Variants of a minibinder against the nitrate reductase delta subunit

The target is the delta subunit of nitrate reductase from Pseudomonadota.

Target sequence: MKDSQQQQLYRCFSDLLDYPTQNLVEQTGTCVDLLKRDYPQAAEKMASFLKFAESTPLGRLEEIYTGTFDINPACHIFAGHLLFGESFKRGAFMARLEEEYQKQGFDAKKELADHIPVLFNFLCTLEPDDSLANDLISECLLPVFQKMNDNFEDNSSNPYVPVLRSALIVLQN

Starting binder, the initial reference: MEEERKLLEEVKEKLKKPSEEAVEELAEKFKKVVDDEGMVATVFSLIKEGKSPRTILHQIMLFLRDELQ

In silico complex, binder last:
């Protein structure tokens, strides 16, 4: 079975929002190419991240990721925490996700169920118009990315802001 | 409060280069510093489940920030 363009974009966002590896430049270039036809504004934003990644040593990219998504109190990689904080609602949300993962035979491996790269990988296993995929986007990923994007000022110089803006454009449409 | 703040800074430092050794050390310190049995049980459950060191340290950090509010 060949993945749809949408499923390929979700895989790209999973890779780009996970801890950077030596493959980051290639992964970002693939994402830019996939975005160009249907999401030209997102492609322009992602191209700015591509230029940054091309000119930045991996160790520095790792430091920037950690500062953006691990240490930053307002922007991190756990959707349930961004939605509900540390609460029984987050726990219930993660339990619900685990049930859906089990039904689909999807393995989150060594990550929490609400890890954003895991959520994008899970979306890759669903047909694009699957009602579960639509619910996950509308109830979780869209509000989460709106919240993360709202935490950055319009003139922020953080290199990941273009990635967050690009993901939001795709999720809105 | 001073103990929680000190531990939070240690967790932030270890998040720069996560390891199983850092998780073991910081989870034991977390157990000694934090009174909330549910939070402590959650951290040790994540370790038992084999979650990644980065994920466990990040969760400890989130709990510590909640305690310091």
């Amino acid at each position: 079975m060949k993945d749809s363009q949408q499923q390929q974009l979700y895989r790209c966002f999973s890779d780009l929002l996970d801890y950077p590896t030596q493959n980051l430049v290639e992964q970002t270039g693939t994402c830019v190419d996939l975005l160009k036809r249907d999401y030209p504004q997102a492609a322009e934003k992602m191209a700015s991240f591509l230029k940054f990644a091309e000119s930045t040593p991996l160790g520095r990219l790792e430091e920037i990721y950690t500062g953006t998504f691990d240490i930053n109190p307002a922007c991190h990689i756990f959707a349930g925490h961004l939605l509900f904080g540390e609460s029984f609602k987050r726990g219930a949300f993660m339990a619900r996700l685990e049930e859906e993962y089990q039904k689909q035979g999807f393995d989150a491996k060594k990550e929490l169920a609400d890890h954003i790269p895991v959520l994008f990988n899970f979306l890759c296993t669903l047909e694009p118009d699957d009602s579960l995929a639509n619910d996950l986007i509308s109830e979780c990923l869209l509000p989460v990315f709106q919240k993360m994007n709202d935490n950055f000022e319009d003139n922020s110089s953080n290199p990941y802001v273009p990635v967050l803006r690009s993901a939001l454009i795709v999720l809105q449409n | 409060m001073e103990e929680e703040r000190k531990l939070l800074e240690e967790v932030k430092e270890k998040l720069k280069k996560p390891s199983e050794e850092a998780v073991e050390e910081l989870a034991e310190k977390f157990k000694k510093v934090v009174d909330d049995e549910g939070m402590v049980a959650t951290v040790f459950s994540l370790i038992k489940e084999g979650k990644s060191p980065r994920t466990i340290l990040h969760q400890i950090m989130l709990f510590l920030r909640d305690e310091l509010q």

Every structure and binding outcome below is a prediction from a modeled interface, not a measurement.

The first variant is p.Arg65Ile. In helix 4 of the binder, Arg65 hydrogen-bonds to the backbone of target Ile71 and rests against target Pro73. Introducing the mutation decreases predicted affinity. Ile65 only grazes target His76, and while binder Met61 gains contact with that histidine, binder Leu15 loses target Asp70. The likely cost is the hydrogen bond, which a hydrocarbon side chain cannot make.

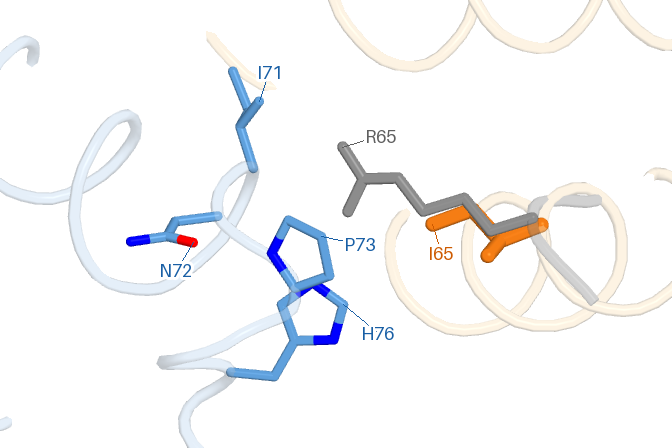
The p.Arg65Ile site, with the old side chain in gray, the new one in orange and target Ile71, Pro73 and His76 in blue. Here and below, any dashes link polar atoms that lie close in one sampled model; a bond that most other predictions lack is treated as absent in the text.

The p.Thr55Val mutation alters a helix 4 threonine that packs against target Phe78 and Leu112 and hydrogen-bonds to target Glu111. Its effect on predicted binding is strongly negative. The binder can no longer be placed reliably on the target. Valine has nearly the shape of threonine but lacks its hydroxyl, which points to the hydrogen bond as the important loss.

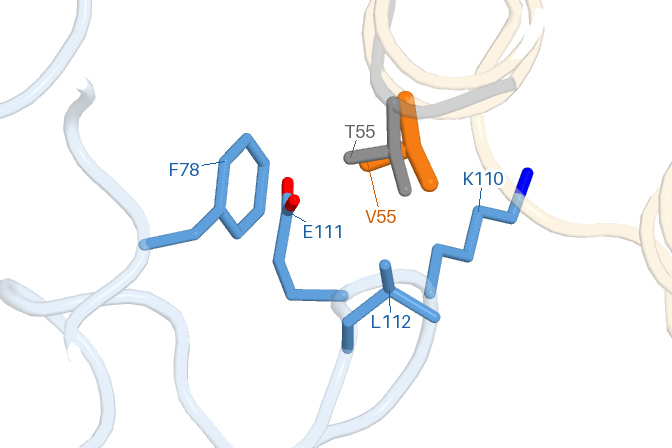
The p.Thr55Val site with target Phe78, Glu111 and Leu112.

Next door, p.Arg54Val replaces an arginine that lies against target Tyr19 and Asp70 and forms a salt bridge with the latter. In predicted binding, this variant is severely impaired. No dependable bound arrangement emerges, plausibly because a short, neutral valine cannot pair with the target's carboxylate.

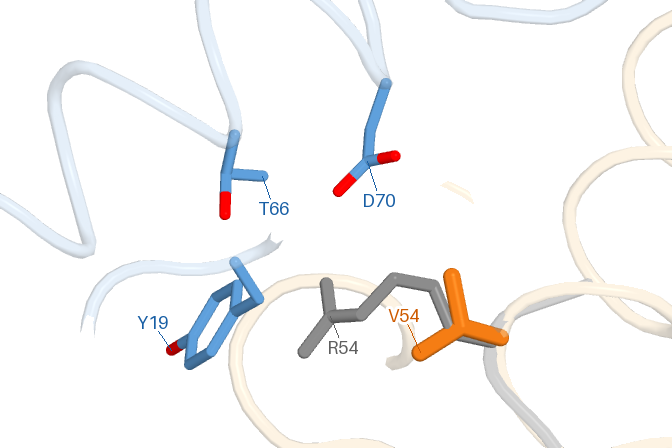
The p.Arg54Val variant overlaid on the reference pose, with target Tyr19, Thr66 and Asp70.

With p.Arg65Gln, a neutral polar residue replaces the arginine that reaches target Ile71 and Pro73. If this mutation is made, the reference is expected to remain the better binder. Gln65 merely brushes target His76, and binder Leu15 again parts from target Asp70. Polarity alone seems insufficient, since glutamine gives up the backbone hydrogen bond without forming another.

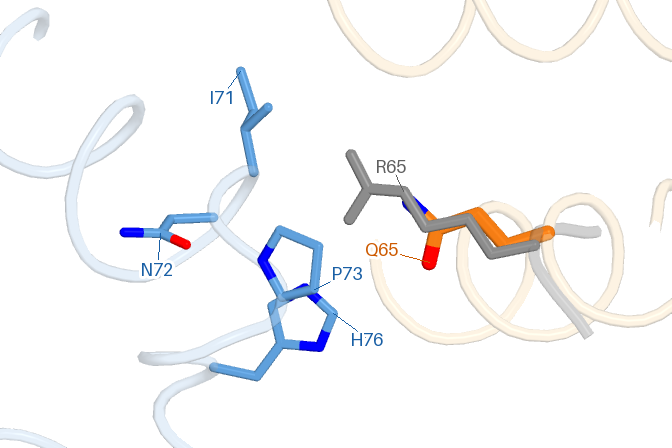
The p.Arg65Gln site with target Ile71, Pro73 and His76.

The p.Thr55Tyr variant puts an aromatic ring where threonine meets target Phe78, Glu111 and Leu112. With the reference as the baseline, it sharply lowers computed affinity. The model finds no convincing complex. Tyrosine keeps a hydroxyl, but probably holds it too far out, on a ring too bulky for the site.

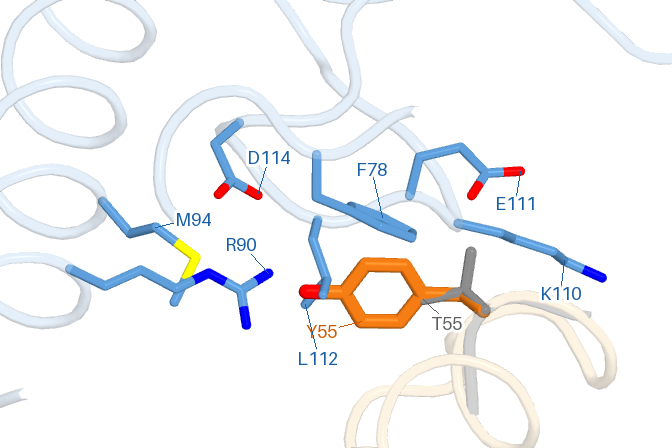
The p.Thr55Tyr variant overlaid on the reference pose, with target Phe78, Arg90, Glu111 and Leu112.

The p.Arg65Glu mutation reverses the charge of the residue that bonds to the backbone of target Ile71 and touches target Pro73. Introducing it greatly increases predicted affinity, and this variant becomes the reference. Glu65 hydrogen-bonds to target His76. That histidine also gains a hydrogen bond from binder His58 and packing from binder Met61, while binder Leu62 settles against target Glu86. A carboxylate appears to engage the histidine as isoleucine and glutamine do not, and may thereby seat the neighboring helical turns better.

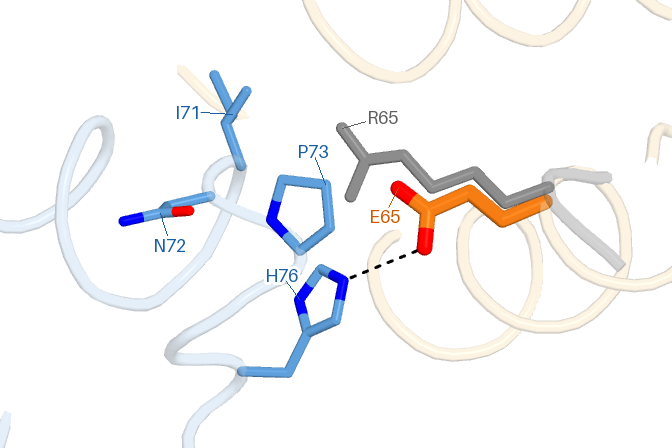
The p.Arg65Glu site with target Ile71, Pro73 and His76.

Further along helix 4, p.Glu67Ile changes a residue with no persistent target contact. The effect on modeled binding is positive, and the mutation joins Glu65 in the reference. Ile67 makes no lasting contact either, so the interface does not explain the gain. An indirect effect on the binder's charge or helix packing is possible.

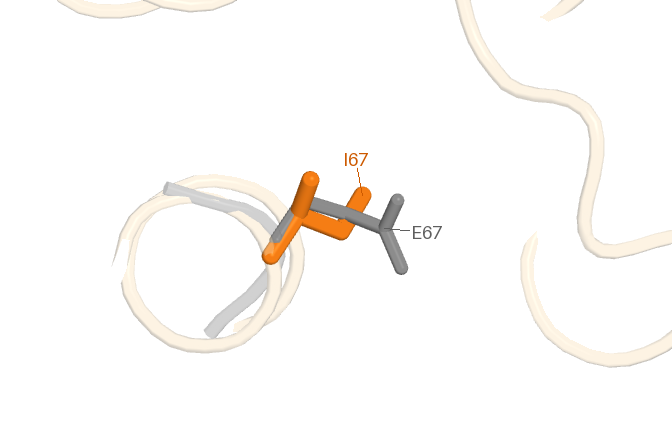
The p.Glu67Ile site, with no target residue near enough to be drawn.

In p.Lys51Glu + p.Thr55Ile, the binder exchanges a loop lysine that leans on target Lys110 and the threonine that bonds to target Glu111 and touches target Leu112. Predicted binding is badly impaired, and the binder's placement becomes uncertain. Losing the hydroxyl could suffice, as the valine variant suggests, though Glu51 might also repel target Glu111. The two effects cannot be separated here.

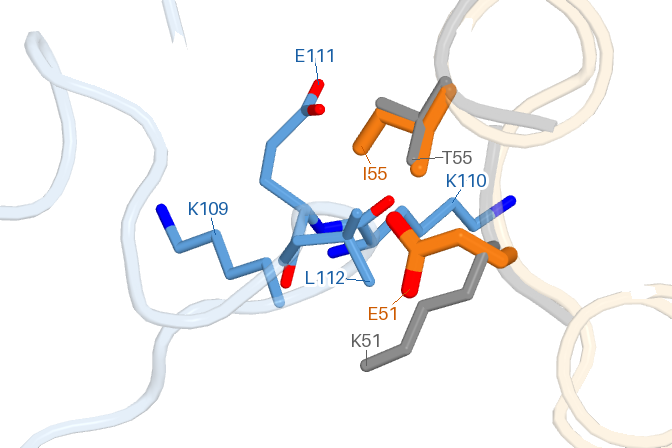
The p.Lys51Glu + p.Thr55Ile variant overlaid on the reference pose, with target Lys109 through Leu112.

In helix 1, p.Lys16Asn shortens a side chain that only skims target Thr66. If it goes ahead, the reference is predicted to be the stronger binder. Asn16 lightly touches target Thr66 and Ile71, and binder Arg54 stops packing against target Asp70. These small shifts offer no clear explanation for the decline.

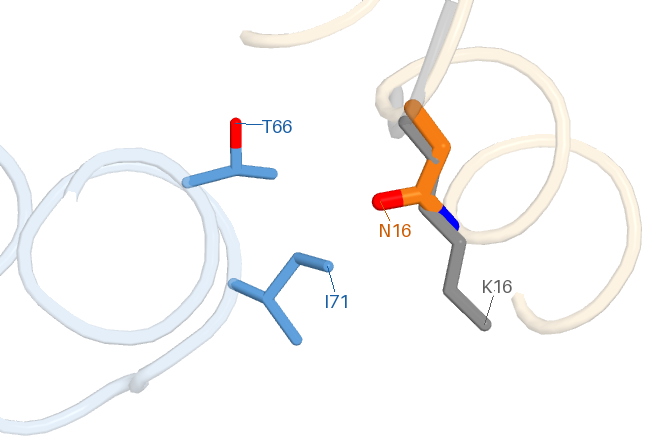
The p.Lys16Asn site with target Thr66 and Ile71.

The p.Lys51Arg mutation keeps the positive charge of the loop residue lying against target Lys110. Relative to the reference, it lowers predicted affinity. Arg51 instead hydrogen-bonds to the backbone of target Glu111, and packing between binder Arg54 and target Asp70 is lost. The new bond may be worth less than the lysine's fit along the target loop.

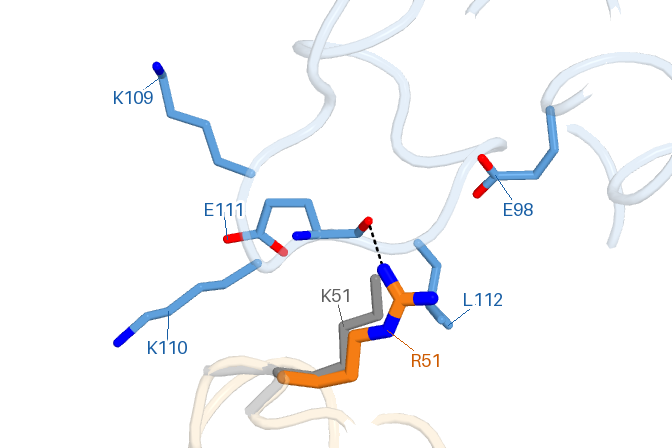
The p.Lys51Arg site with target Lys109, Lys110 and Glu111.

The p.His58Trp variant alters the middle of helix 4. Here His58 hydrogen-bonds to target His76 and to both backbone and side chain of target Asp70, packing against these residues and target Phe78. Introducing tryptophan greatly decreases computed affinity. Trp58 still bonds to target Asp70 and packs against it and target Ile77, Phe78 and His115. However, the backbone bond and the link to target His76 disappear, as does packing of binder Arg54 on target Asp70. A larger ring apparently cannot replace histidine's compact hydrogen-bonding geometry.

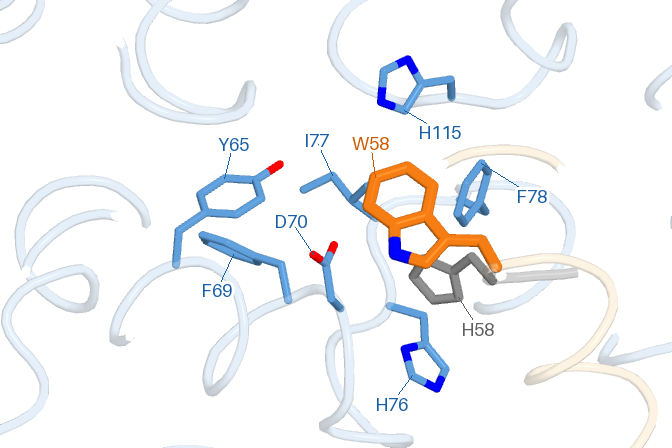
The p.His58Trp site with target Asp70, His76, Ile77, Phe78 and His115.

One turn onward, p.Leu62Lys replaces a leucine nestled against target His76, His81 and Glu86. The predicted effect on binding is strongly negative, and no trustworthy pose results. Although lysine could in principle pair with the glutamate, partly burying its charge in place of a branched hydrocarbon probably costs more than it returns.

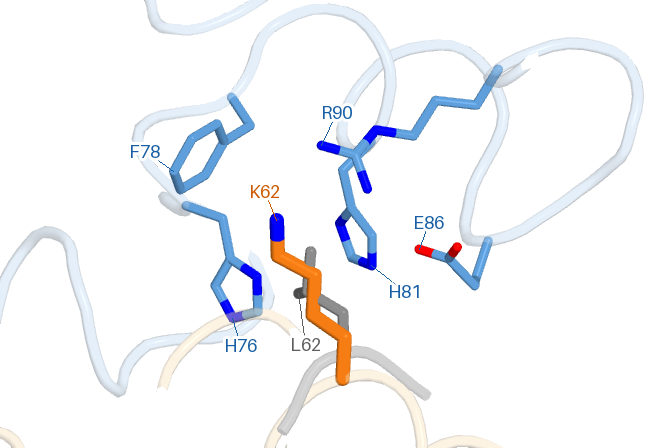
The p.Leu62Lys site with target His76, Phe78, His81, Glu86 and Arg90.

The p.Met61Leu + p.Asp66His variant changes two helix 4 residues: Met61 packs against target Ile71 and His76, and Asp66 against target Glu86. Modeled binding is improved, and both mutations enter the reference. Leu61 only brushes target Asp70 and His76, while His66 stays against target Glu86. Binder Arg54 loses its packing on target Asp70 here too, so that loss need not be decisive. Removing a negative charge beside the glutamate may relieve repulsion, but neither mutation can be credited alone.

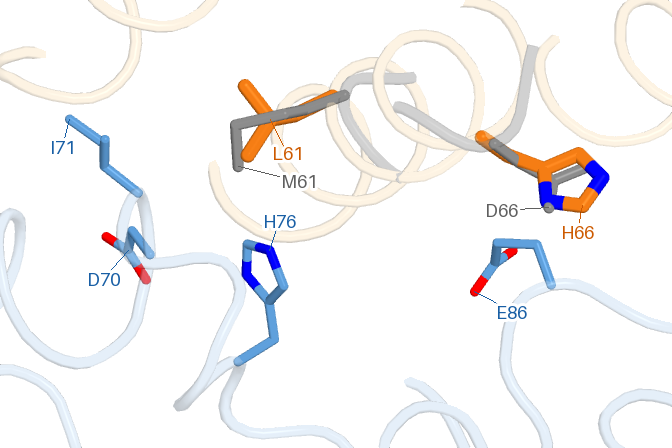
The p.Met61Leu + p.Asp66His sites with target Asp70, Ile71, His76 and Glu86.

With p.Arg54Phe, an aromatic ring replaces the arginine that touches target Tyr19 and still forms a salt bridge with target Asp70. If this change is made, the reference is expected to be by far the better binder. Phe54 packs against target Tyr65 and Ile77 instead. Hydrogen bonds appear between the binder's Lys16 backbone and target Tyr19, and between binder Ser52 and target Glu111. Meanwhile, binder His58 loses its bond to the target's Asp70 backbone, and binder Leu46 and Leu62 leave target Leu112 and Phe78, respectively. Together with the valine result, this suggests that position 54 needs the salt bridge more than bulk.

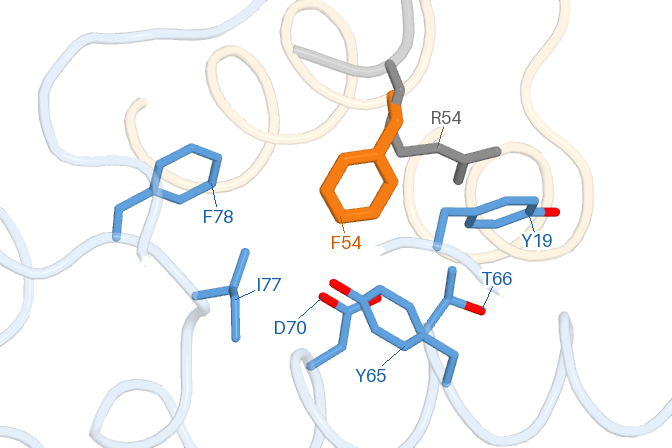
The p.Arg54Phe site with target Tyr19, Tyr65, Asp70 and Ile77.

In helix 3, p.Leu46Met exchanges a leucine that rests on target Leu112. The mutation keeps predicted affinity near baseline and is not retained. Met46 makes the same contact, so either hydrophobic side chain seems adequate.

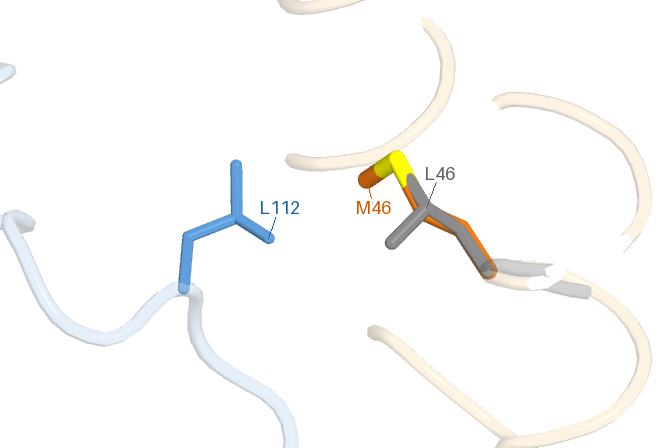
The p.Leu46Met site with target Leu112.

The p.Lys16Tyr + p.Leu61Ile variant alters residues with only glancing contacts, Lys16 with target Tyr19 and Thr66, and Leu61 with target Asp70 and His76. Introducing the pair leaves computed affinity essentially unchanged, and the reference stands. Tyr16 packs against target Glu63, Thr66 and Ile71, Ile61 skims target Asp70, Ile71 and His76, and binder Arg54 gains a hydrogen bond to target Tyr19. The added contacts may contribute little, or the mutations may offset each other.

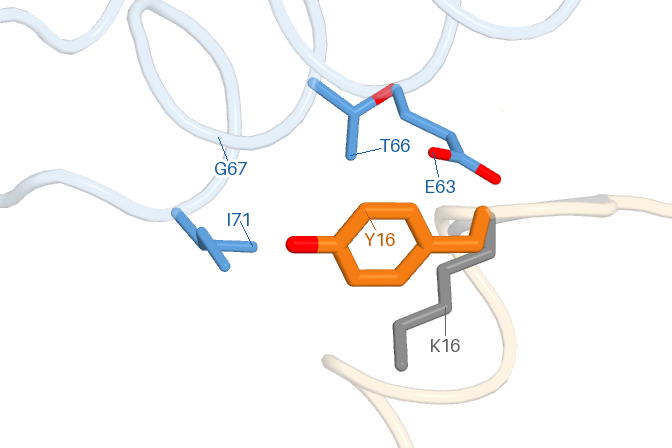
The p.Lys16Tyr site with target Glu63, Thr66 and Ile71.

The p.Arg54Phe + p.Thr55Tyr variant places aromatic rings where arginine engages target Tyr19 and Asp70 and threonine engages target Glu111 and Leu112. The effect on predicted binding is strongly negative. No well-defined complex is obtained. Each mutation is damaging alone, and neither ring appears to compensate for the other's missing polar interaction.

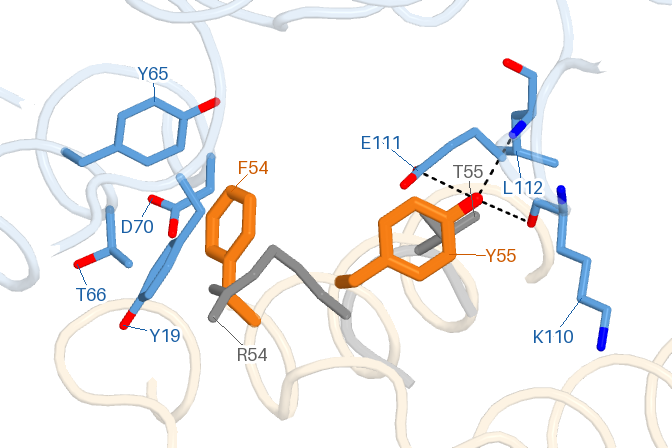
The p.Arg54Phe + p.Thr55Tyr variant overlaid on the reference pose, with target Tyr19, Asp70, Glu111 and Leu112.

The best design overall carries p.Met61Leu + p.Arg65Glu + p.Asp66His + p.Glu67Ile. It is predicted to bind far better than the starting binder, and its interface is modeled with confidence.

Final binder sequence: MEEERKLLEEVKEKLKKPSEEAVEELAEKFKKVVDDEGMVATVFSLIKEGKSPRTILHQILLFLEHILQ

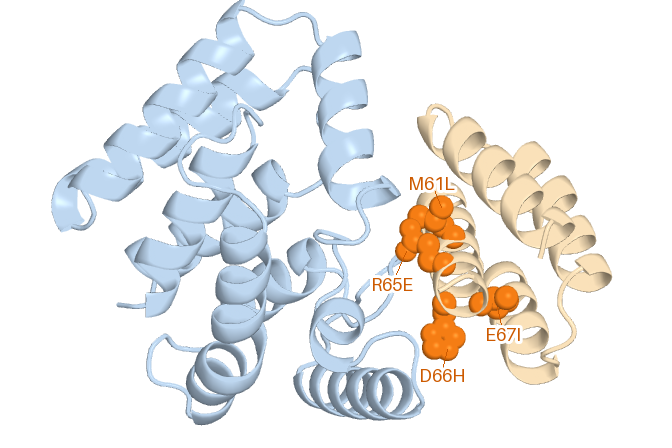
The final complex, with the target in pale blue, the binder in pale orange and side chains that differ from the start as orange spheres.

Against this target, the predictions favor an interface carried by binder helix 4, with closely matched polar side chains. Arg54 supplies a positive charge for target Asp70, Thr55 a small hydroxyl-bearing side chain for target Glu111, and His58 a compact ring linking target Asp70 and His76. Glu65 offers target His76 a carboxylate and brings the largest predicted gain. Among them, Leu62 provides nonpolar packing against target His76, Phe78, His81 and Glu86. Binder Gln59 bonds to target Glu86 and Arg90, and binder Ser52 pairs backbone to backbone with target Lys110, although no variant tests either position.

Around this core, the predictions favor keeping binder Lys51, accept leucine or methionine at 46, and prefer Ile67 and the combination of Leu61 with His66 for less certain reasons. They argue against hydrophobic replacements for Arg54, loss of the hydroxyl or added bulk at 55, tryptophan at 58 and lysine at 62. Less strongly, they disfavor isoleucine or glutamine at 65, asparagine at 16 and arginine at 51.